A helical minibinder against a Streptomycetaceae cystatin family protein

The binder covers a patch of strands, loops and a short helical segment on its target, a cystatin family protein from Streptomycetaceae. The patch mixes small nonpolar side chains and a tryptophan with polar and charged groups.

Target sequence: MHTTRRFKGRAALAALCGVVLAATLSTTQAQADPAPGGWTKSDPNSPTAQEITQWAATRLNATSNSAYLNAVTQRVDLQTQVVAGTVYRTEFIWAPTNCLKNSGTPEEECSVIPGAPQELCIAKIYDRPWEHSRELTEFECNRINS

Starting binder, 64 residues: MLSVEELQEIYQKIQTSIMYAFIKKFKKRFGDSPDARKELRRISDLILDVMVSAFQSFLKDYLQ

In silico complex, binder last:
Amino acid sequence: MHTTRRFKGRAALAALCGVVLAATLSTTQAQADPAPGGWTKSDPNSPTAQEITQWAATRLNATSNSAYLNAVTQRVDLQTQVVAGTVYRTEFIWAPTNCLKNSGTPEEECSVIPGAPQELCIAKIYDRPWEHSRELTEFECNRINS
Amino acid sequence: MLSVEELQEIYQKIQTSIMYAFIKKFKKRFGDSPDARKELRRISDLILDVMVSAFQSFLKDYLQ
């Protein structure tokens, strides 16, 4: 038994880069503001938001060229998308700490360096817990102007 | 009255629970050979597609 009833507007979700919702071209209905299966804002301070954002930060620290750990200073937004699994889009601010990577210092003892430049990061995570699969699929961090 | 966020959180928990239960029972009955894994993936994708489509249809009606 095969299914062809996938949500046809999924291409619009991939067009976060400003392709104006070509999904309006794939349906004859009046464009509903949220596409079915589109992104939904979630509480950025929920336990899920805390866990997924910390997971992303840990992965970003592991791939960074910095000698110091960065710590999340603010969770800005969490968006979720229901697919075959869950996609998270977390937005957070982070800054360098006084802890060297692999120093063994507990993260809770790390302090953000006063006056250090902050970055705004956006990360996408594809999660399928029943397969023990979690992937950082995209990320971007940019210096914040003050 | 539940928000869309609350409905999606509930759905996420249900989806996860169903998939854990299905995979556990499938592996117990059919094992974990390469052929069994291929079939498990195929059926899992069908189950997920149906659940997602039904939930998305529900949300569309709920918001109208």

All structures and effects described here come from computational prediction, and none is confirmed by experiment.

At the start, the binder's first helix places Glu5 by target Ser42 and Asp43, Gln8 and Tyr11 against target Val82, and Gln15, Thr16, Met19, Tyr20 and Ile23 around target Trp130. On the second helix, Arg41 pairs with target Glu131, Leu48 meets target Ala84 and Trp130, Val52 covers target Val82 and Val83, and Gln56 rests on target Pro36.

The first trial is Y11L+Q12Y+L48Y, and predicted affinity falls. The edits remove a ring from target Val82, add one near target Thr86 and Tyr88, and enlarge the side chain facing target Ala84 and Trp130. Crowding at binder position 48 is plausible, but the variant has no reliable placement to show it.

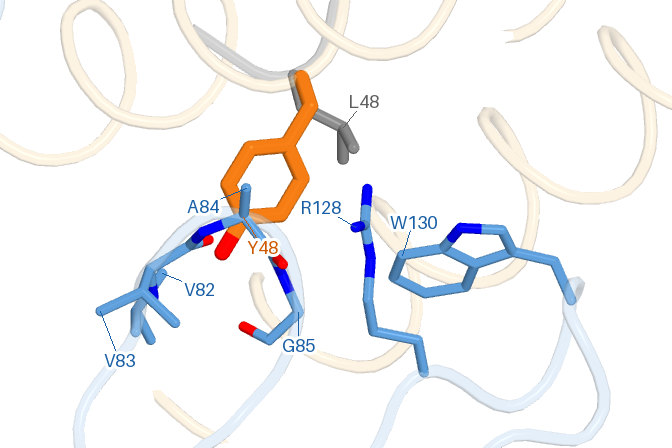
L48Y overlaid on the earlier pose near target Ala84 and Trp130, with the old side chain gray, the new one orange and target residues blue. In every panel, a dashed line is a polar contact in that particular model; only those that persist from model to model count as bonds in the text.

Predicted affinity also falls with Q15R+M19I+L48P. All three original side chains touch target Trp130, and their replacements leave the binding geometry uncertain. Proline may disrupt the second helix, though its effect cannot be separated from the other changes around the tryptophan.

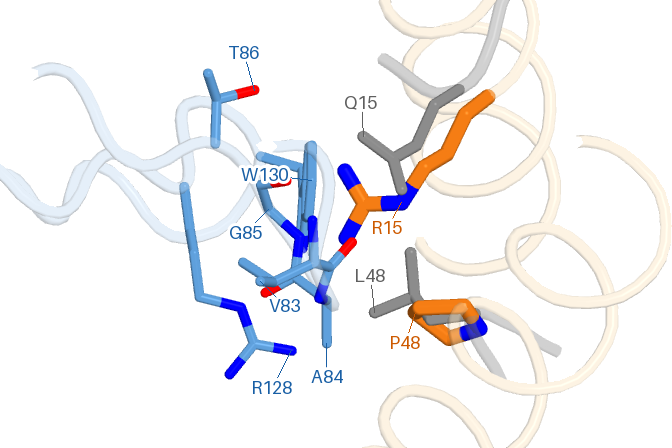
Q15R and L48P overlaid on the earlier pose, with target Ala84, Gly85 and Trp130.

With R42K+L48E+D49E, predicted affinity falls again, and no dependable complex emerges. Binder Arg42 and Asp49 have no lasting target contacts to lose, so suspicion rests on the replacement of Leu48. A carboxylate would probably be costly to bury against target Ala84 and Trp130.

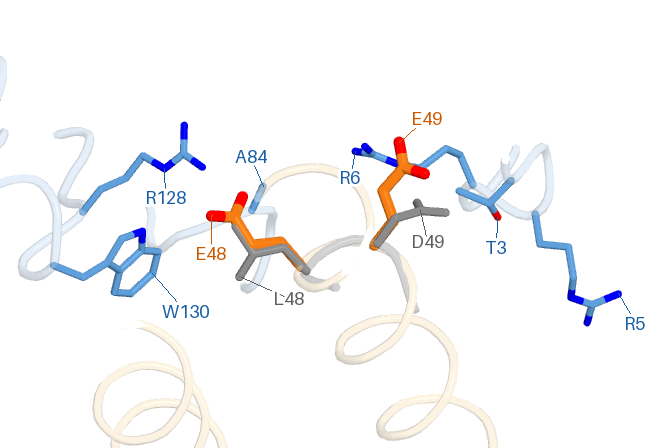
L48E and D49E overlaid on the earlier pose, with target Arg5, Arg6, Ala84 and Trp130.

Y11R+M19K+R41Y brings a fall in predicted affinity. Charged side chains replace those lying against target Val82 and Trp130, while tyrosine cannot keep the salt bridge to target Glu131. Any of these could contribute, and the new contacts are too uncertain to decide among them.

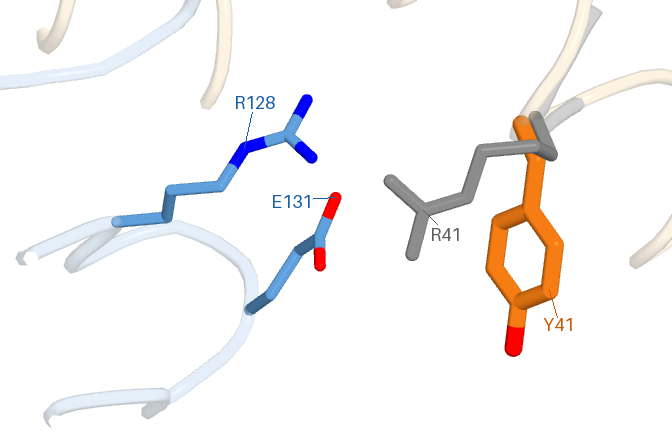
R41Y overlaid on the earlier pose beside target Arg128 and Glu131.

After E5D+Y11F+L46S, predicted affinity is about the same. Binder Asp5 hydrogen-bonds to target Ser42 instead of the Asp43 backbone, Phe11 still covers target Val82, and position 46 stays out of contact. The binder shifts, gaining contacts with target Thr40, Val83 and Thr86 but losing the salt bridge to Glu131. These changes may cancel, and the starting sequence remains the best design so far.

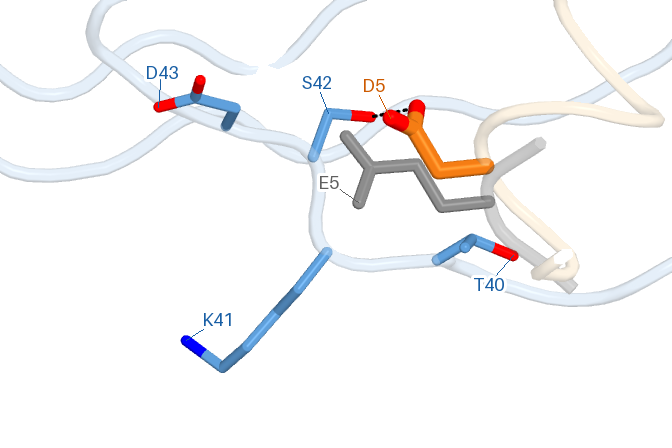
E5D beside target Thr40, Lys41, Ser42 and Asp43.

The next trial, M19Y+R41K+L46M, makes predicted affinity fall. A bulky ring replaces the flexible methionine on target Trp130, whereas binder position 41 keeps its charge and position 46 starts outside the interface. Poor fit at the tryptophan is a reasonable guess, without a trustworthy pose to support it.

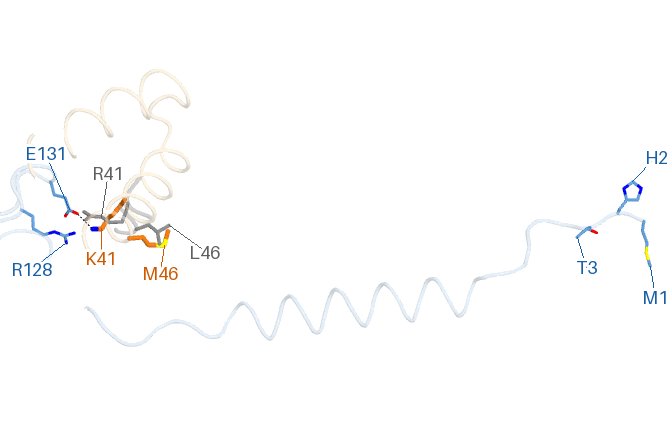
R41K and L46M, with target Met1, His2, Thr3, Arg128 and Glu131.

D49K alone leaves predicted affinity essentially unchanged and is not kept. Although the binder moves, neither aspartate nor lysine holds a contact with the target, which probably explains why reversing the charge matters little.

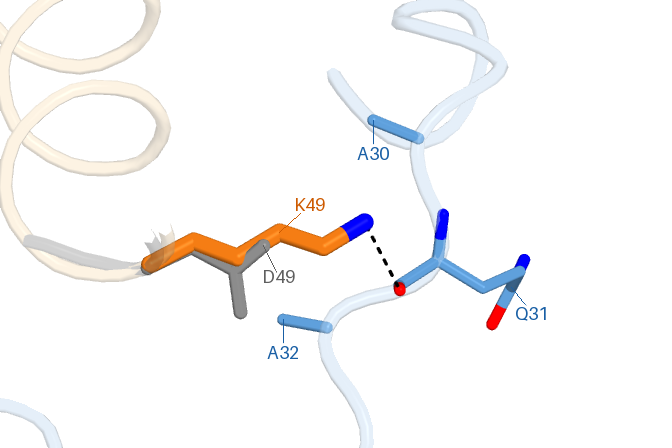
D49K with target Ala30, Gln31 and Ala32, the old binder overlaid on the new pose.

Predicted affinity falls with M19H+D45N+L63G, and the binder's placement becomes uncertain. Of the original residues, only Met19 consistently touches the target, at Trp130. The more polar histidine may suit that ring less well, although the accompanying edits could also be responsible.

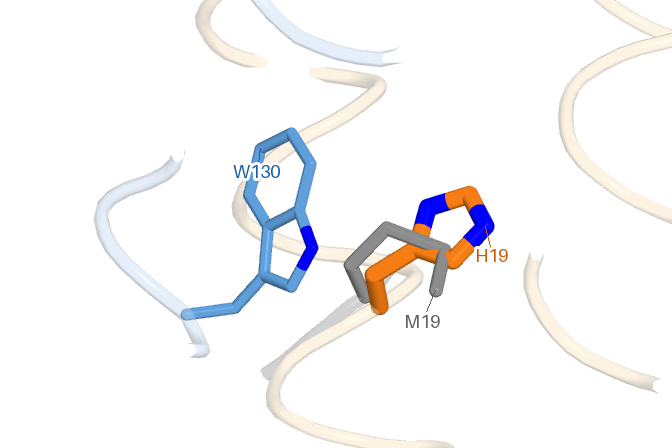
M19H overlaid on the earlier pose beside target Trp130.

With Q56Y, predicted affinity rises. Glutamine rests on target Pro36, and tyrosine keeps that contact while also reaching target Val82 and hydrogen-bonding to its backbone. Aromatic rings fit well against proline, and this one appears to carry its hydroxyl far enough to engage the strand. The variant becomes the best design so far.

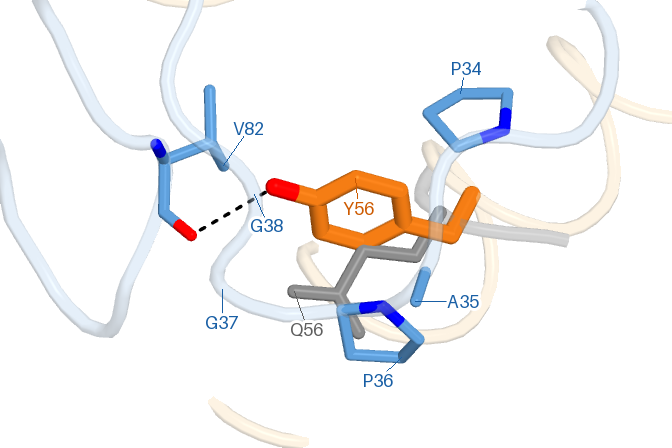
Q56Y with target Pro36, Gly37 and Val82, the old binder overlaid on the new pose.

On that background, E5L leaves predicted affinity level and is set aside. In a shifted pose, leucine lies against target Thr40 and Ser42 but gives up glutamate's hydrogen bond to the Asp43 backbone. The added packing may offset the lost polar contact.

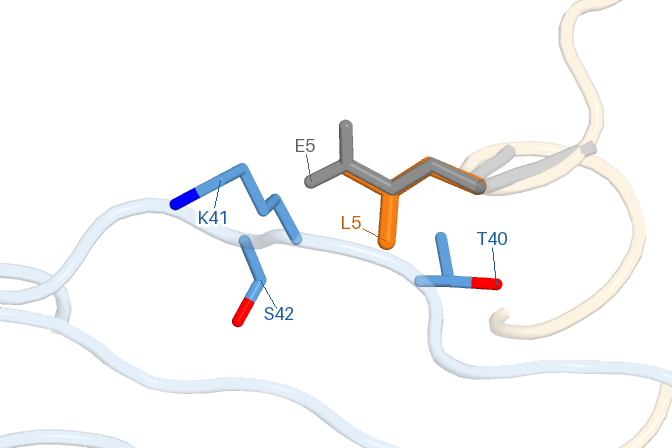
E5L with target Thr40, Lys41 and Ser42, the old binder overlaid on the new pose.

Q15N+F55G makes predicted affinity fall. Binder Gln15 and Phe55 lie against target Trp130 and Val82, respectively, before the edits. Afterward the binder sits differently, with Asn15 only grazing target Ile144 and Asn145 and Gly55 out of contact. Shortening both side chains probably removes support for the earlier arrangement, and glycine may also loosen the helix.

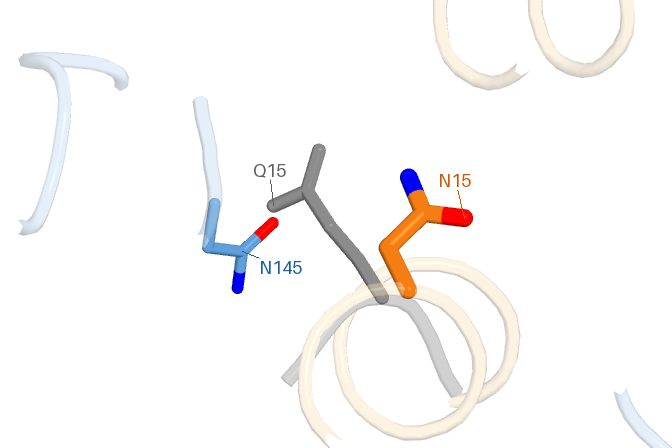
Q15N near target Asn145, the old binder overlaid on the new pose.

Predicted affinity holds steady with E5D+L63Q, so neither edit is retained. The pose shifts, and binder Asp5 again trades a hydrogen bond to the target's Asp43 backbone for one to Ser42, apparently an even exchange. Binder position 63 has no lasting target contact in either form.

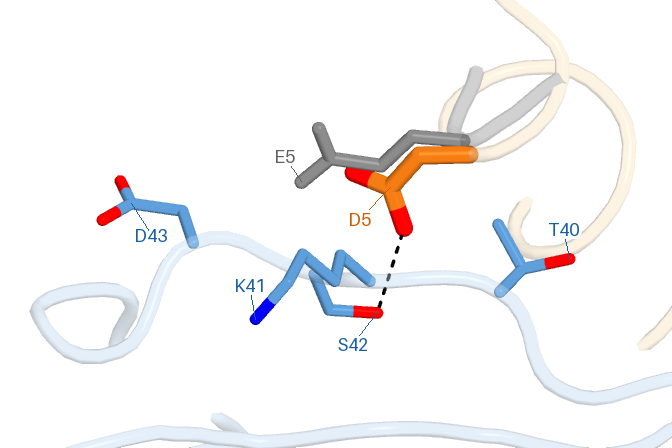
E5D with target Ser42 and Asp43, the old binder overlaid on the new pose.

Q8N+R41K produces a rise in predicted affinity. The shorter Asn8 keeps the hydrogen bond to target Thr40 and the contact with Val82, but loses the bond to Thr80. Binder Lys41 preserves the salt bridge to target Glu131 and adds packing against it, while remaining near the like charge of target Arg128. Binder Val52 also loses touch with target Val82, so the contacts do not clearly explain the gain. Both edits carry forward with Tyr56.

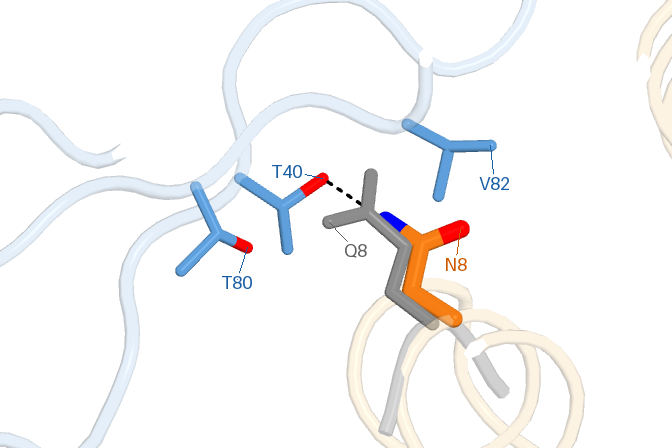
Q8N among target Thr40, Thr80 and Val82.

With Y11F+Y20T+L48A, predicted affinity rises. Binder Phe11 keeps a ring on target Val82, and Ala48 still reaches target Ala84 and Trp130. Binder Thr20 only brushes Trp130, giving up tyrosine's packing there and on target Pro129, along with a backbone hydrogen bond. As the binder shifts, its Thr16 moves from Trp130 to Pro129 and its Glu5 settles against target Ser42. Smaller side chains may let the helices seat better, but no edit can be credited alone. All three join the best design so far.

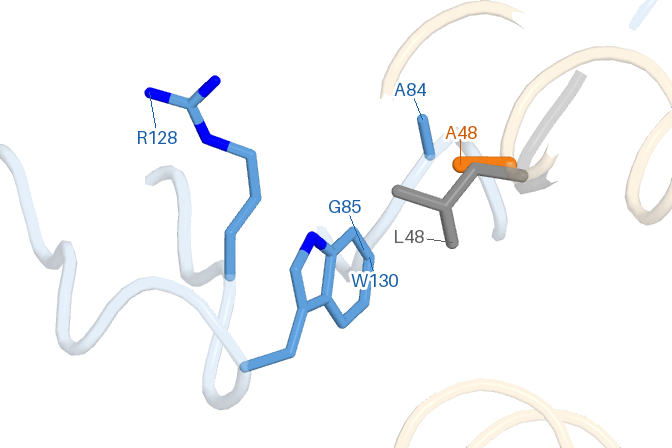
L48A beside target Ala84, Gly85, Arg128 and Trp130.

Predicted affinity falls sharply with V52Y+Y56Q. In the shifted complex, binder Tyr52 touches target Val82 as well as Val83, but Gln56 only skims the loop around target Pro36 and loses the packing and backbone hydrogen bond at Val82. This agrees with the earlier benefit of Tyr56, although the bulk added at position 52 may also displace the helix.

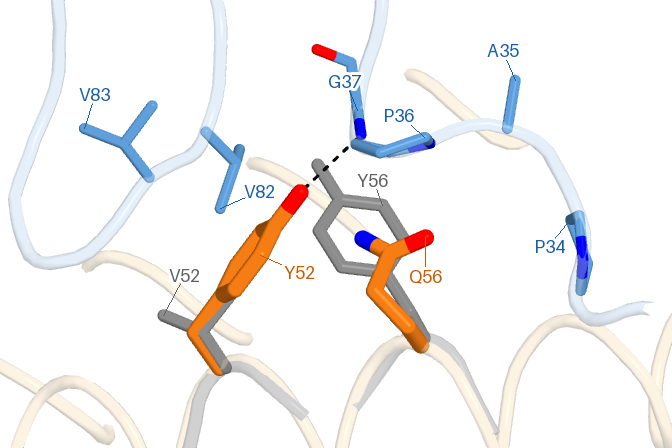
Y56Q and V52Y with target Pro36, Val82 and Val83, the old binder overlaid on the new pose.

F11S+Y56R also brings a fall in predicted affinity. Binder Arg56 keeps a hydrogen bond to the target's Val82 backbone but lacks tyrosine's packing, and Ser11 scarcely reaches that valine. As the binder moves, its Ala48 leaves target Trp130 and its Gln15 gains a bond to the target's Val83 backbone. Hydrogen bonds seem unable to make up for the lost aromatic surfaces.

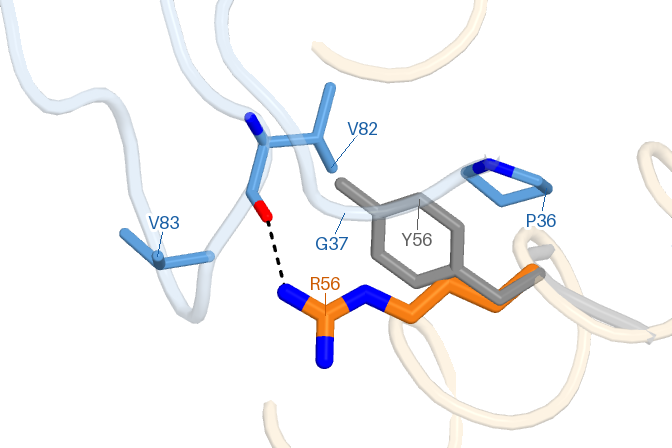
Y56R with target Pro36, Gly37 and Val82, the old binder overlaid on the new pose.

With Q12D+V52G+F55Y, predicted affinity falls steeply. The edits put a charge where glutamine hydrogen-bonds to target Thr86, remove the side chain covering target Val83, and add a hydroxyl to the ring on target Val82. Each could be costly, but the variant has no reliable pose from which to judge.

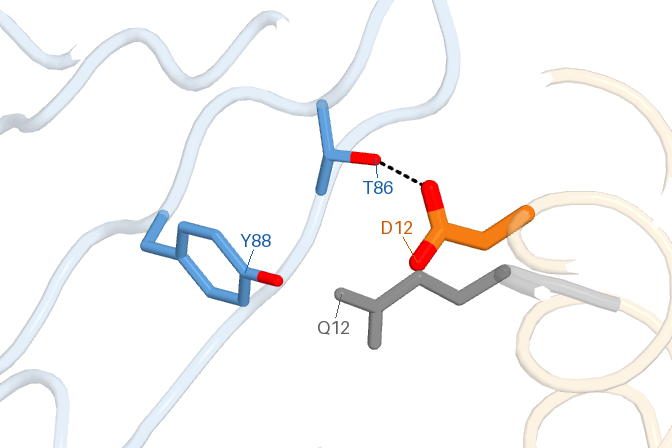
Q12D near target Thr86 and Tyr88.

The best design overall carries Q8N+Y11F+Y20T+R41K+L48A+Q56Y, with a confidently modelled interface and a predicted affinity far above that of the start.

Final sequence: MLSVEELNEIFQKIQTSIMTAFIKKFKKRFGDSPDARKELKRISDLIADVMVSAFYSFLKDYLQ

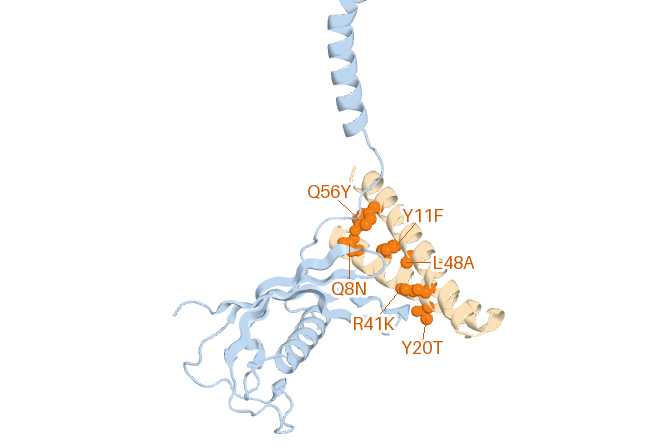
The final complex, with the target pale blue, the binder pale orange and side chains that differ from the start as orange spheres.

The predictions favor a binder that covers both Val82 and Trp130 of the target with largely nonpolar side chains. The clearest preference is tyrosine at binder position 56, which spans target Pro36, Gly37 and Val82 and bonds to the valine's backbone. Rings at binder positions 11 and 55 and valine at 52 complete the cover of that strand. Around target Trp130, the favored set is binder Gln15, Met19, Ile23 and a small Ala48, although Ile23 is untested and the others change only in combinations.

At the polar margins, the favored design pairs binder Asn8 with target Thr40, Gln12 with target Thr86, and Lys41 with target Glu131, while binder positions 5 and 49 tolerate the substitutions tried singly. The predictions argue against giving up Tyr56 and, less certainly because the edits come in groups, against replacing Met19, losing the ring at 11, putting glycine at 52 or 55, or placing a bulky ring, a negative charge or proline at 48.